Designing a nanobody against an RNA ligase partner protein

The target was an RNA ligase partner protein from candidate phyla bacteria.

Target sequence: MENIILDTGVFVGQFFGKSPIESFNNFLSLIAKNKGHRFYMPPSVLEELKKFIDESDIGIKSLNVLRIKAPKKHELSVPAYFLYTFVTDMRKRIDKGLRIAENATRSDGKMDEIIKSLRATYREVMREGIIDSKEDVDLLLLAKELNGILVTADKGLTFWAQELGIPTLEPEEVKIRLTQVSGDR

Starting nanobody, numbered sequentially along the chain: QVQLVESGGGLVQPGGSLRLSCAASGFSFRIIGMGWYRQAPGKQRELVARFITGGYTKYADSVKGRFTISGDNAKNTVYLQMNSLKPEDTAVYYCNALAFRPGHYTSSDEYWGQGTQVTVSS

Predicted starting complex, target first:
């Protein structure tokens, strides 16, 4: 029995359909007869998904095949090296942010344009490969708790999953695996 | 350079109508949803209506049946048709966009316009 942890990207991406609701329904159809895997989603990820799919469309029958479970945050352990790596990453981003601000003070041009450019550059640099949301953390911790496989296309989640010893799959790899299982048995 | 530009606000009598529009430009990544929030003086900003790729719409209960959100996918534009306006609809209306950066699908980013004033007064 293999535990699969699903991020928001499985449904809002174009992996299973042209819209979030189409992708969600198609995915549920693929997993409805699967008996080799259990499919999990943290409540925080479900709440994010509800921004794009009406709650009435999720339905009770959909939740028969998706297990909504929060990680046991008070009982889990992570390697101390993870903490060191996380702090090092955060300090590196703080230093980059300072450099971006310093460069803005040396720029020529209108202040409004400089501020707009500063905000754009800062946002891009600070968000590259970061895990900074409760959804990110919940996904990693739930996968750790369940000894599961994390399905994500996010480079940041993939990196930090590796630091925690969590195997990952791209959404397309899951689609192929589920299609073969559905067709064979 | 990401920009959301609202238009169509103004002064109207109770029972009247207005149509708001919002055009998004400068996005190098996929916009998944667009919508409208409003904020009256001294109150928190609240969702009015949201339009999601694929035609899904969501409305605040206070505007259901009176307001209609629609989109023009070709122009990254969203419209809010406001009918049967009431004094309590008086607020600054903000356009909002939900988008994912390439490779970052765990949570969406929000983008905001400058706002347009809607005043409903007898």
């Amino acid at each position: 029995m293999e535990n699969i942890i699903l991020d928001t990207g499985v449904f809002v991406g174009q992996f299973f359909g042209k819209s979030p609701i189409e992708s969600f329904n198609n995915f549920l159809s693929l997993i409805a007869k699967n008996k080799g895997h259990r499919f999990y989603m943290p409540p925080s990820v479900l709440e994010e998904l509800k921004k794009f799919i009406d709650e009435s469309d999720i339905g009770i029958k959909s939740l028969n095949v998706l297990r909504i479970k929060a990680p046991k945050k008070h009982e889990l352990s992570v390697p101390a090296y993870f903490l060191y790596t996380f702090v090092t990453d955060m300090r590196k981003r703080i230093d980059k942010g300072l450099r971006i601000a310093e460069n803005a003070t040396r720029s020529d041009g209108k202040m409004d344009e400089i501020i707009k450019s500063l905000r754009a550059t800062y946002r891009e640099v600070m968000r590259e490969g970061i895990i900074d949301s409760k959804e990110d953390v919940d996904l990693l911790l739930l996968a750790k708790e369940l000894n599961g496989i994390l399905v994500t296309a996010d480079k940041g989640l993939t990196f930090w999953a590796q630091e925690l010893g969590i195997p990952t799959l791209e959404p397309e790899e899951v689609k192929i695996r589920l299609t073969q299982v559905s067709g064979d048995r | 350079q990401v920009q959301l530009v609202e238009s169509g606000g103004g002064l109207v009598q109770p029972g009247g109508s207005l149509r708001l529009s919002c055009a998004a430009s400068g996005f190098s990544f996929r916009i998944i949803g667009m919508g409208w929030y409003r904020q009256a003086p001294g109150k928190q900003r609240e969702l009015v209506a949201r339009f999601i790729t694929g035609g899904y719409t969501k409305y605040a209960d206070s505007v259901k049946g009176r307001f209609t959100i629609s989109g023009d996918n070709a122009k990254n534009t969203v419209y809010l048709q406001m009918n049967s306006l009431k004094p309590e609809d008086t607020a600054v209306y903000y356009c909002n966009a939900l988008a994912f950066r390439p490779g970052h699908y765990t949570s969406s980013d929000e983008y905001w316009g400058q706002g347009t004033q809607v005043t409903v007064s007898s």

All structures and binding outcomes described here were computed, and none was measured.

1. The first mutant was I32V+T106Y. In the starting nanobody, I32 in CDR1 rested against target F52. T106 in CDR3 lay against target E135 and D136, hydrogen-bonding to D136 and D154 and, through its backbone, to T8 and D154. Predicted binding was far weaker, and the starting design remained the baseline. The mutant could not be placed reliably on the target. Tyrosine may have been too bulky for the threonine's site, although I32V could also have contributed.

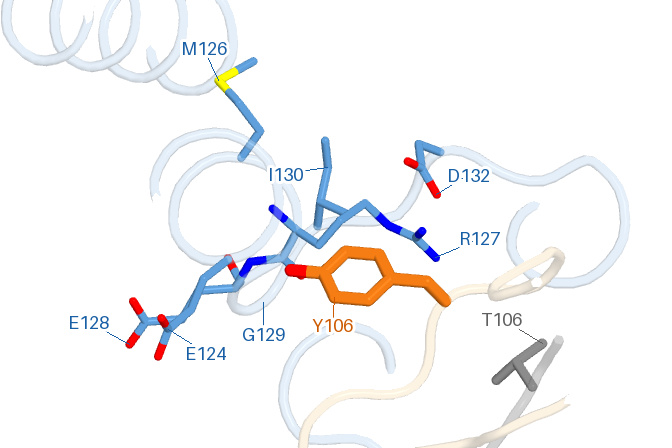
T106Y overlaid on the earlier pose near target R127, E128 and D132, with the old side chain gray, the new one orange and target residues blue. These views use one predicted model apiece and draw its polar contacts as dashes; the description keeps to bonds found in a majority of the models.

2. R30L+L98I changed a CDR1 arginine that grazed target V12 and Q14, and a CDR3 leucine that leaned on target F52. The modelled interaction was about as strong as before, so the baseline stayed. Binder L30 had no steady partner, while I98 kept the contact with target F52. One aliphatic side chain apparently stood in for another beside that aromatic ring.

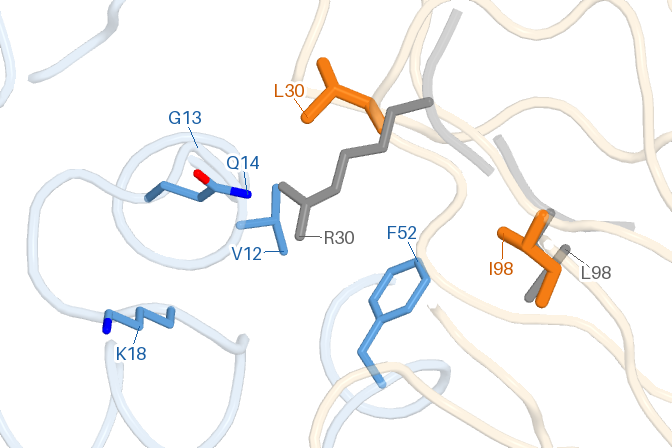
L98I and R30L with target V12, Q14 and F52.

3. T53I+L98E replaced a CDR2 threonine at the fringe of target S19 and P20, along with the leucine against target F52. This mutant underperformed badly in silico and was dropped. No dependable binding arrangement emerged. Since isoleucine had been tolerated at binder position 98, the cost of burying a charge against phenylalanine was a plausible cause, though T53I was not tested separately.

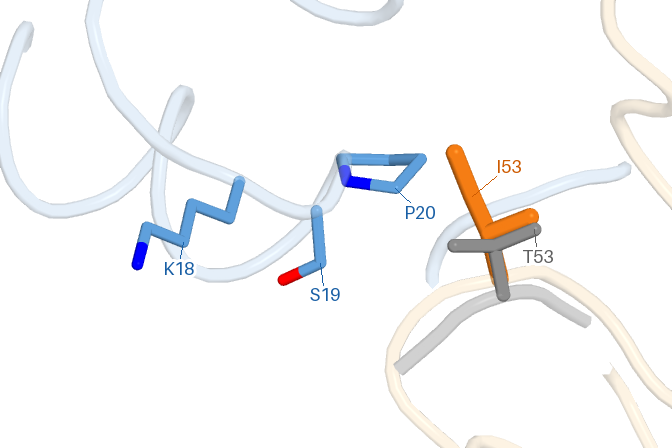
T53I overlaid on the earlier pose, beside target K18, S19 and P20.

4. T106Y+D109Q+Y111Q altered CDR3, where T106 bonded to target T8, D136 and D154, D109 formed a salt bridge with target R127, and Y111 brushed target R123. The combination was expected to reduce affinity sharply and was discarded. Its position on the target was uncertain. T106Y, shared with mutant 1, was a suspect, as was removing the charge needed for the salt bridge.

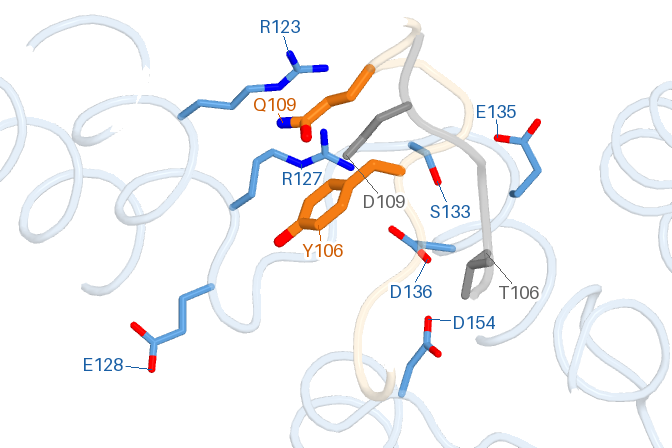
T106Y and D109Q overlaid on the earlier pose, with target R127, D136 and D154.

5. Next came F29Y+T53S+S107T. Binder F29 in CDR1 had no steady contact, T53 skimmed target S19 and P20, and S107 in CDR3 only just reached target E48, S133 and E135. Predicted binding was stronger, and all three replacements entered the baseline. Binder T107 now hydrogen-bonded to target S133 and E135, while Y29 and S53 gained nothing and T106 lost its contacts with target D136. Threonine's extra methyl group may have held the hydroxyl at 107 in a useful orientation, but no replacement could be credited individually.

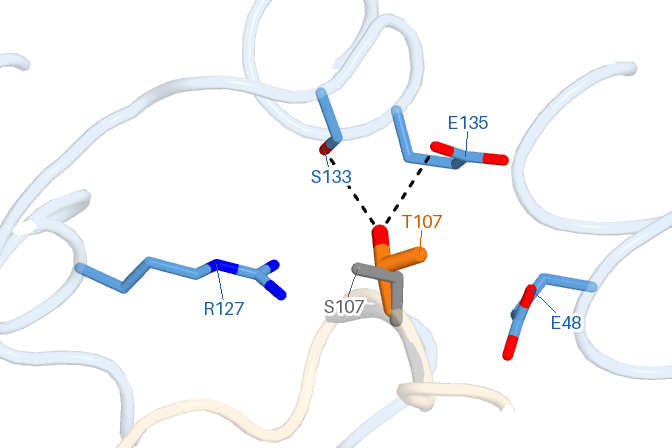
S107T with target E48, S133 and E135.

6. R101Y+Y111M exchanged a CDR3 arginine that lightly touched target R127 in the new baseline and a tyrosine with no steady partner. Predicted affinity was essentially unchanged, and neither replacement was kept. Binder Y101 settled against target R123 and R127, and M111 stayed free. Elsewhere, framework residue Q1 left target K116, and binder T106 lost its backbone bond to target D154, so gains and losses may have cancelled.

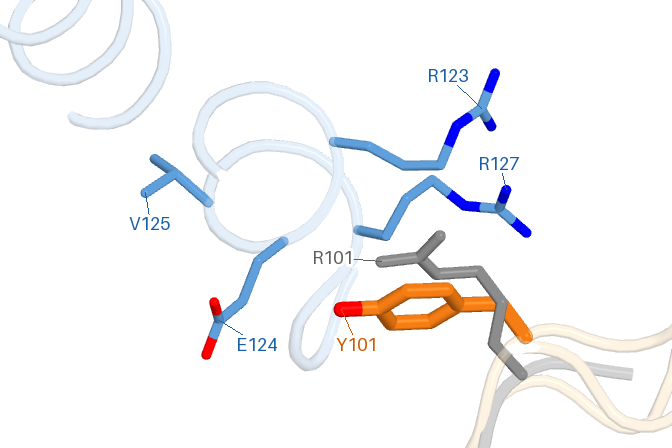
R101Y with target R123 and R127.

7. In G54D+Y105S, the original CDR2 glycine grazed target S19, and the CDR3 tyrosine bonded through its backbone to target G9 and D154. The modelled interaction got weaker, and the baseline stood. Binder D54 found no partner, whereas S105 kept those backbone bonds and added hydrogen bonds to target D7 and D154. Its neighbours gained contacts too, but binder F100 lost target F52, Q1 lost target K116, and T106 lost its backbone bond to target D154. The added polar contacts perhaps failed to make up for lost hydrophobic packing.

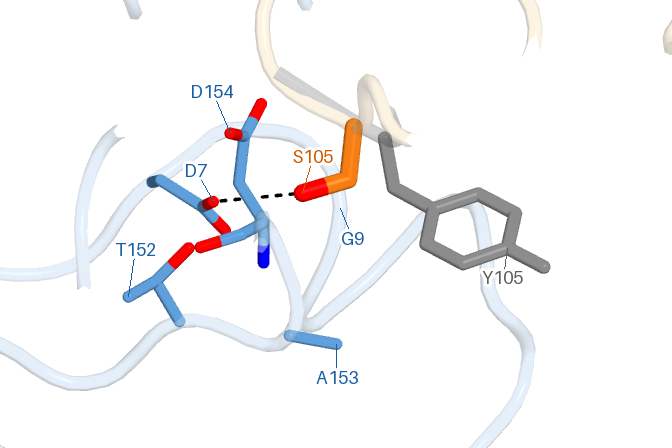
Y105S with target D7, G9 and D154.

8. R101P+S108R replaced the arginine near target R127 and a CDR3 serine that touched target F52 and held E48 through both backbone and side chain. The pair was predicted to impair binding severely and was set aside. No trustworthy complex was obtained. Arginine may have been too large for the serine's place despite the acidic surroundings, or proline may have distorted the loop.

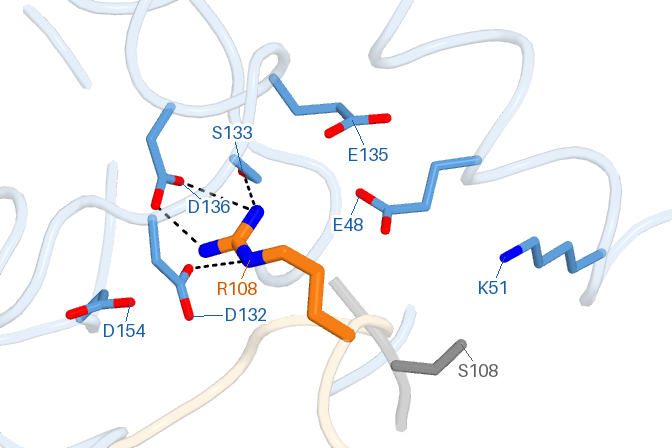
S108R with target E48, K51 and E135.

9. S53R+R101N involved two marginal contacts, the serine's with target S19 and P20 and the arginine's with target R127. Predicted binding was much weaker, leaving the baseline in place. The mutant had no well-defined placement, and the faint original contacts did not explain so large an effect.

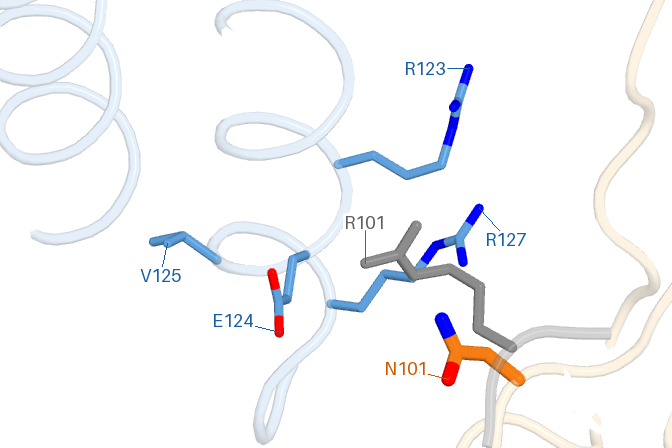
R101N with target R123, E124 and R127.

10. S28G+G33A lay in CDR1, where the serine brushed target E124 and the glycine made no steady contact. This mutant outperformed the baseline in silico and took its place. Binder A33 packed against target F52, while G28 had no partner. Binder F100 also reached target T8, and Q1 traded target K116 for a hydrogen bond to R123. The alanine methyl plausibly filled a small hydrophobic gap, though added flexibility from G28 could also have helped.

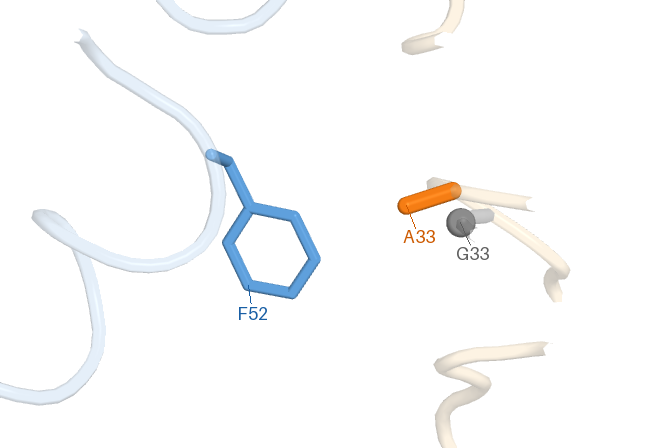
G33A with target F52.

11. I32L+T106N followed. In the baseline, binder I32 packed against target V12 and F52, while T106 hydrogen-bonded to target D7, T8 and D154 and touched E135. The modelled interaction got far weaker, and the pair was rejected. Binder L32 kept both partners. N106 bonded to target T8, D136 and D154 but no longer met D7 or E135, and binder Q1, F100 and T107 also lost contacts. An amide may have fitted this acidic site less well than threonine, and leucine's different branching may have added to the cost.

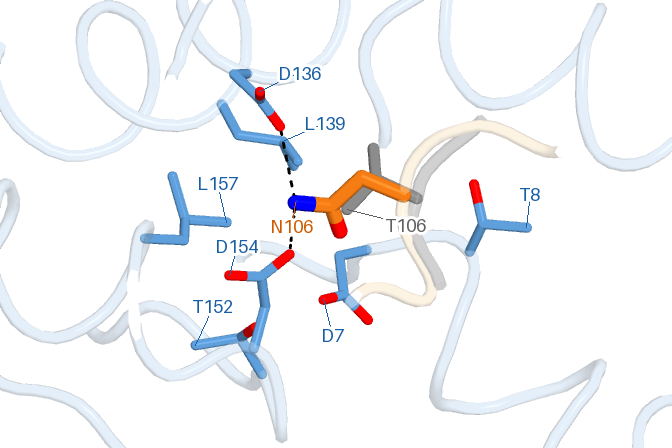
T106N with target D7, T8, D136 and D154.

12. R30A+F100K+T106N changed the same threonine and two other residues. Binder R30 had bonded to the backbone of target V12 and touched G13, and F100 in CDR3 had nestled among target T8, V12 and F52. The mutant was expected to reduce affinity greatly and was not kept. Binder A30 lost contact, N106 bonded only to target D136, and Y105 lost its backbone bond to target G9. Binder K100 still touched target V12 and F52 and formed a salt bridge with E48. That bridge probably could not repay the loss of an aromatic ring and the disturbed loop bonds.

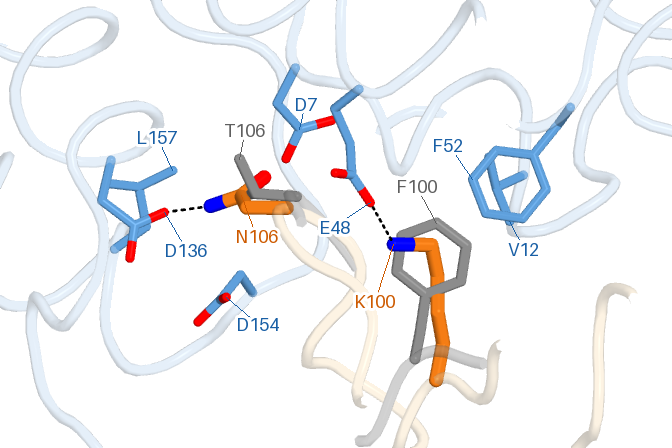
T106N and F100K with target V12, E48, F52 and D136.

13. Y56W+T106I enlarged a CDR2 tyrosine lying on target S19 and I21 and removed the threonine hydroxyl that bonded to target D7 and D154. Predicted binding was weaker, so the baseline held. Binder W56 lay against target D54 instead. I106 kept the backbone bond to target T8 and packed against D7, E135, L139, D154 and L157. Covering carboxylates without offering them a hydrogen bond may have outweighed this broader packing, though the tryptophan's share was unknown.

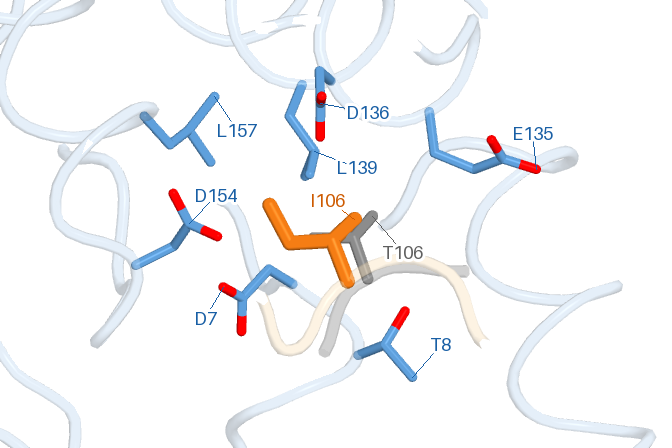
T106I with target D7, L139, D154 and L157.

14. R101Y+T106N replaced an arginine pressed against the like-charged target R127 and the threonine bonded to target D7, T8 and D154. It underperformed in silico and was dropped. Binder Y101 packed against target E124 and R127, while N106 bonded to target T8 and D136 but not to D7 or D154. R101Y had appeared harmless in mutant 6, which made the asparagine's altered bonding the likelier cause.

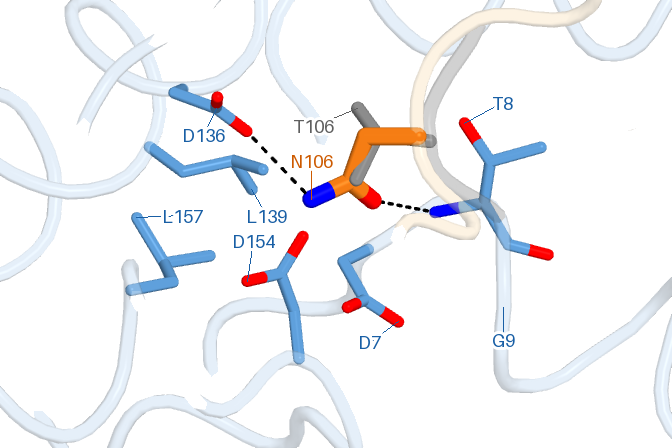
T106N among target D7, T8, D136 and D154.

15. A33V+S53E+Y56F changed the alanine against target F52, the serine skirting target Q14, K18, S19 and P20, and the tyrosine on target S19 and I21. The mutant performed about equally in silico, and the baseline was retained. Binder V33 still met target F52, E53 remained peripheral, and F56 kept target I21. A few contacts shifted elsewhere, but this region seemed to accept modest changes in its hydrophobic side chains.

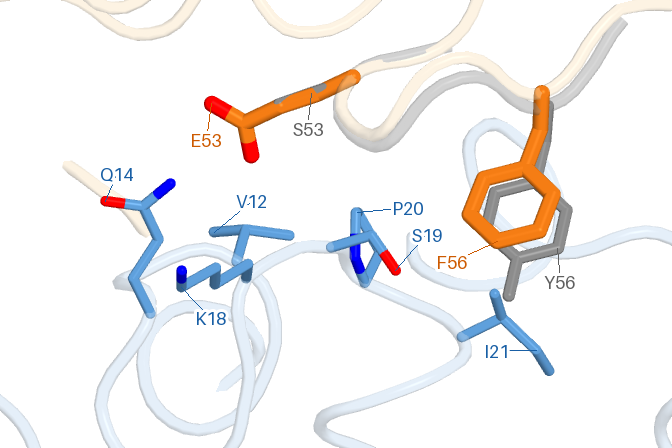
S53E and Y56F with target K18, S19, P20 and I21.

16. Y56V+T106H+D109Y replaced the tyrosine on target S19 and I21, the threonine bonded to target D7 and D154, and the aspartate paired with target R127. Together they were predicted to impair binding heavily, and none was kept. Binder V56 scarcely reached the target, and H106 bonded to target T8, D136 and D154 but only touched D7. Binder Y109 lay against target R127 and bonded to D132. The missing salt bridge, reduced CDR2 packing and bulkier residue at 106 could each have contributed.

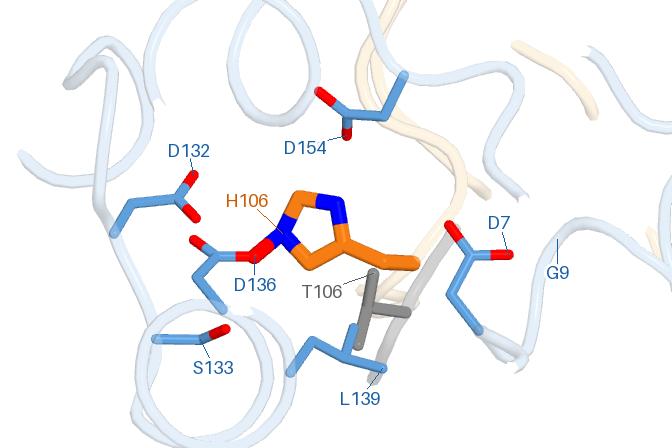
T106H with target D7, D136 and D154.

17. R30S+T107A shortened the arginine that contacted target V12 and G13 and the threonine that bonded to target S133 and E135. Predicted binding hardly moved, and the baseline stayed. Binder S30 had no steady partner and A107 made only glancing contact, while T106 gained packing against target D136. The lost hydrogen bonds thus appeared dispensable, which cautioned against attributing mutant 5's gain to those of T107.

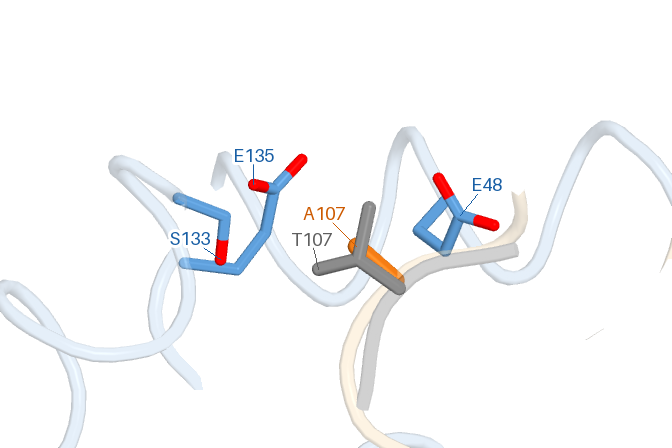
T107A with target E48, S133 and E135.

18. F100D+Y105N removed two CDR3 rings: the phenylalanine packed against target T8, V12 and F52, and the tyrosine whose backbone bonded to that of target G9. The modelled interaction got much weaker, and the mutant was discarded. It could not be positioned with confidence. As in mutant 12, a charge facing a hydrophobic patch was a likely liability, although Y105N may have shared the blame.

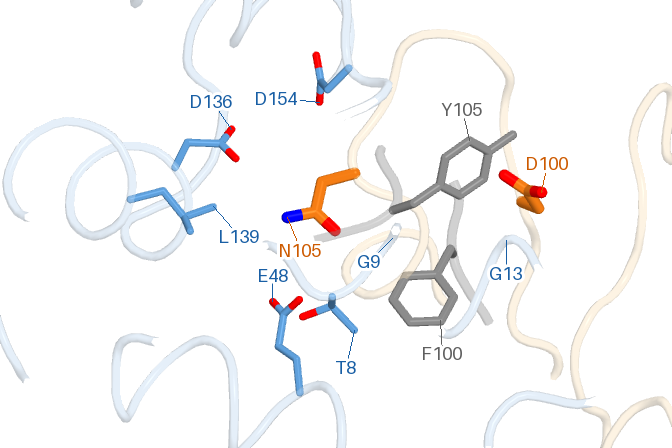
Y105N and F100D with target T8, G9, E48 and D154.

The best design overall was mutant 10, carrying S28G+F29Y+G33A+T53S+S107T. Its predicted binding was far stronger than that of the starting nanobody, with moderate confidence in the modelled interface.

Final sequence: QVQLVESGGGLVQPGGSLRLSCAASGFGYRIIAMGWYRQAPGKQRELVARFISGGYTKYADSVKGRFTISGDNAKNTVYLQMNSLKPEDTAVYYCNALAFRPGHYTTSDEYWGQGTQVTVSS

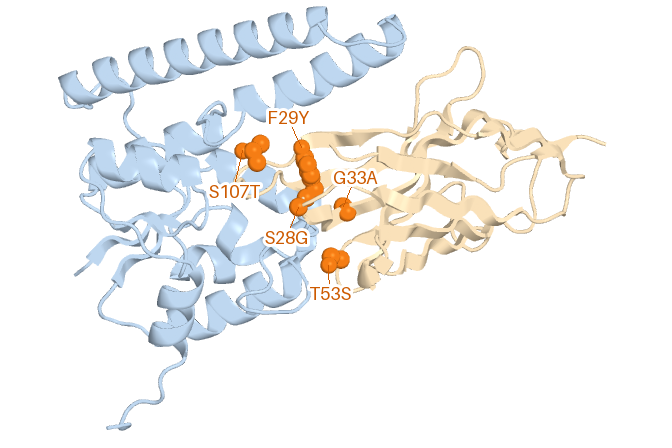
The final complex, with the target pale blue, the nanobody pale orange and side chains that differ from the start as orange spheres.

The predictions favored a binder that combined hydrophobic packing around target V12 and F52 with compact polar residues facing the acidic surface. Binder I32, A33, I52, L98 and F100 supplied the packing. An aromatic ring at 100 appeared preferred, while isoleucine at 98 and valine at 33 were tolerated. At binder position 56, tyrosine or phenylalanine suited target I21.

On the polar side, the favored design kept T106 bonded to target D7, T8 and D154, a small S108 against target E48, an acidic D109 opposite target R127, and Y105 with its backbone bonded to target G9. Binder positions 30, 107 and 111 seemed more forgiving, and 53 and 101 gave mixed results.

The predictions argued against charges at binder positions 98 and 100, a bulky residue at 108, losing the charge at 109, and above all replacing T106: every mutant with tyrosine, asparagine, isoleucine or histidine there underperformed in silico, even when it made new contacts. Because replacements always came in groups, these preferences remained inferences about individual positions.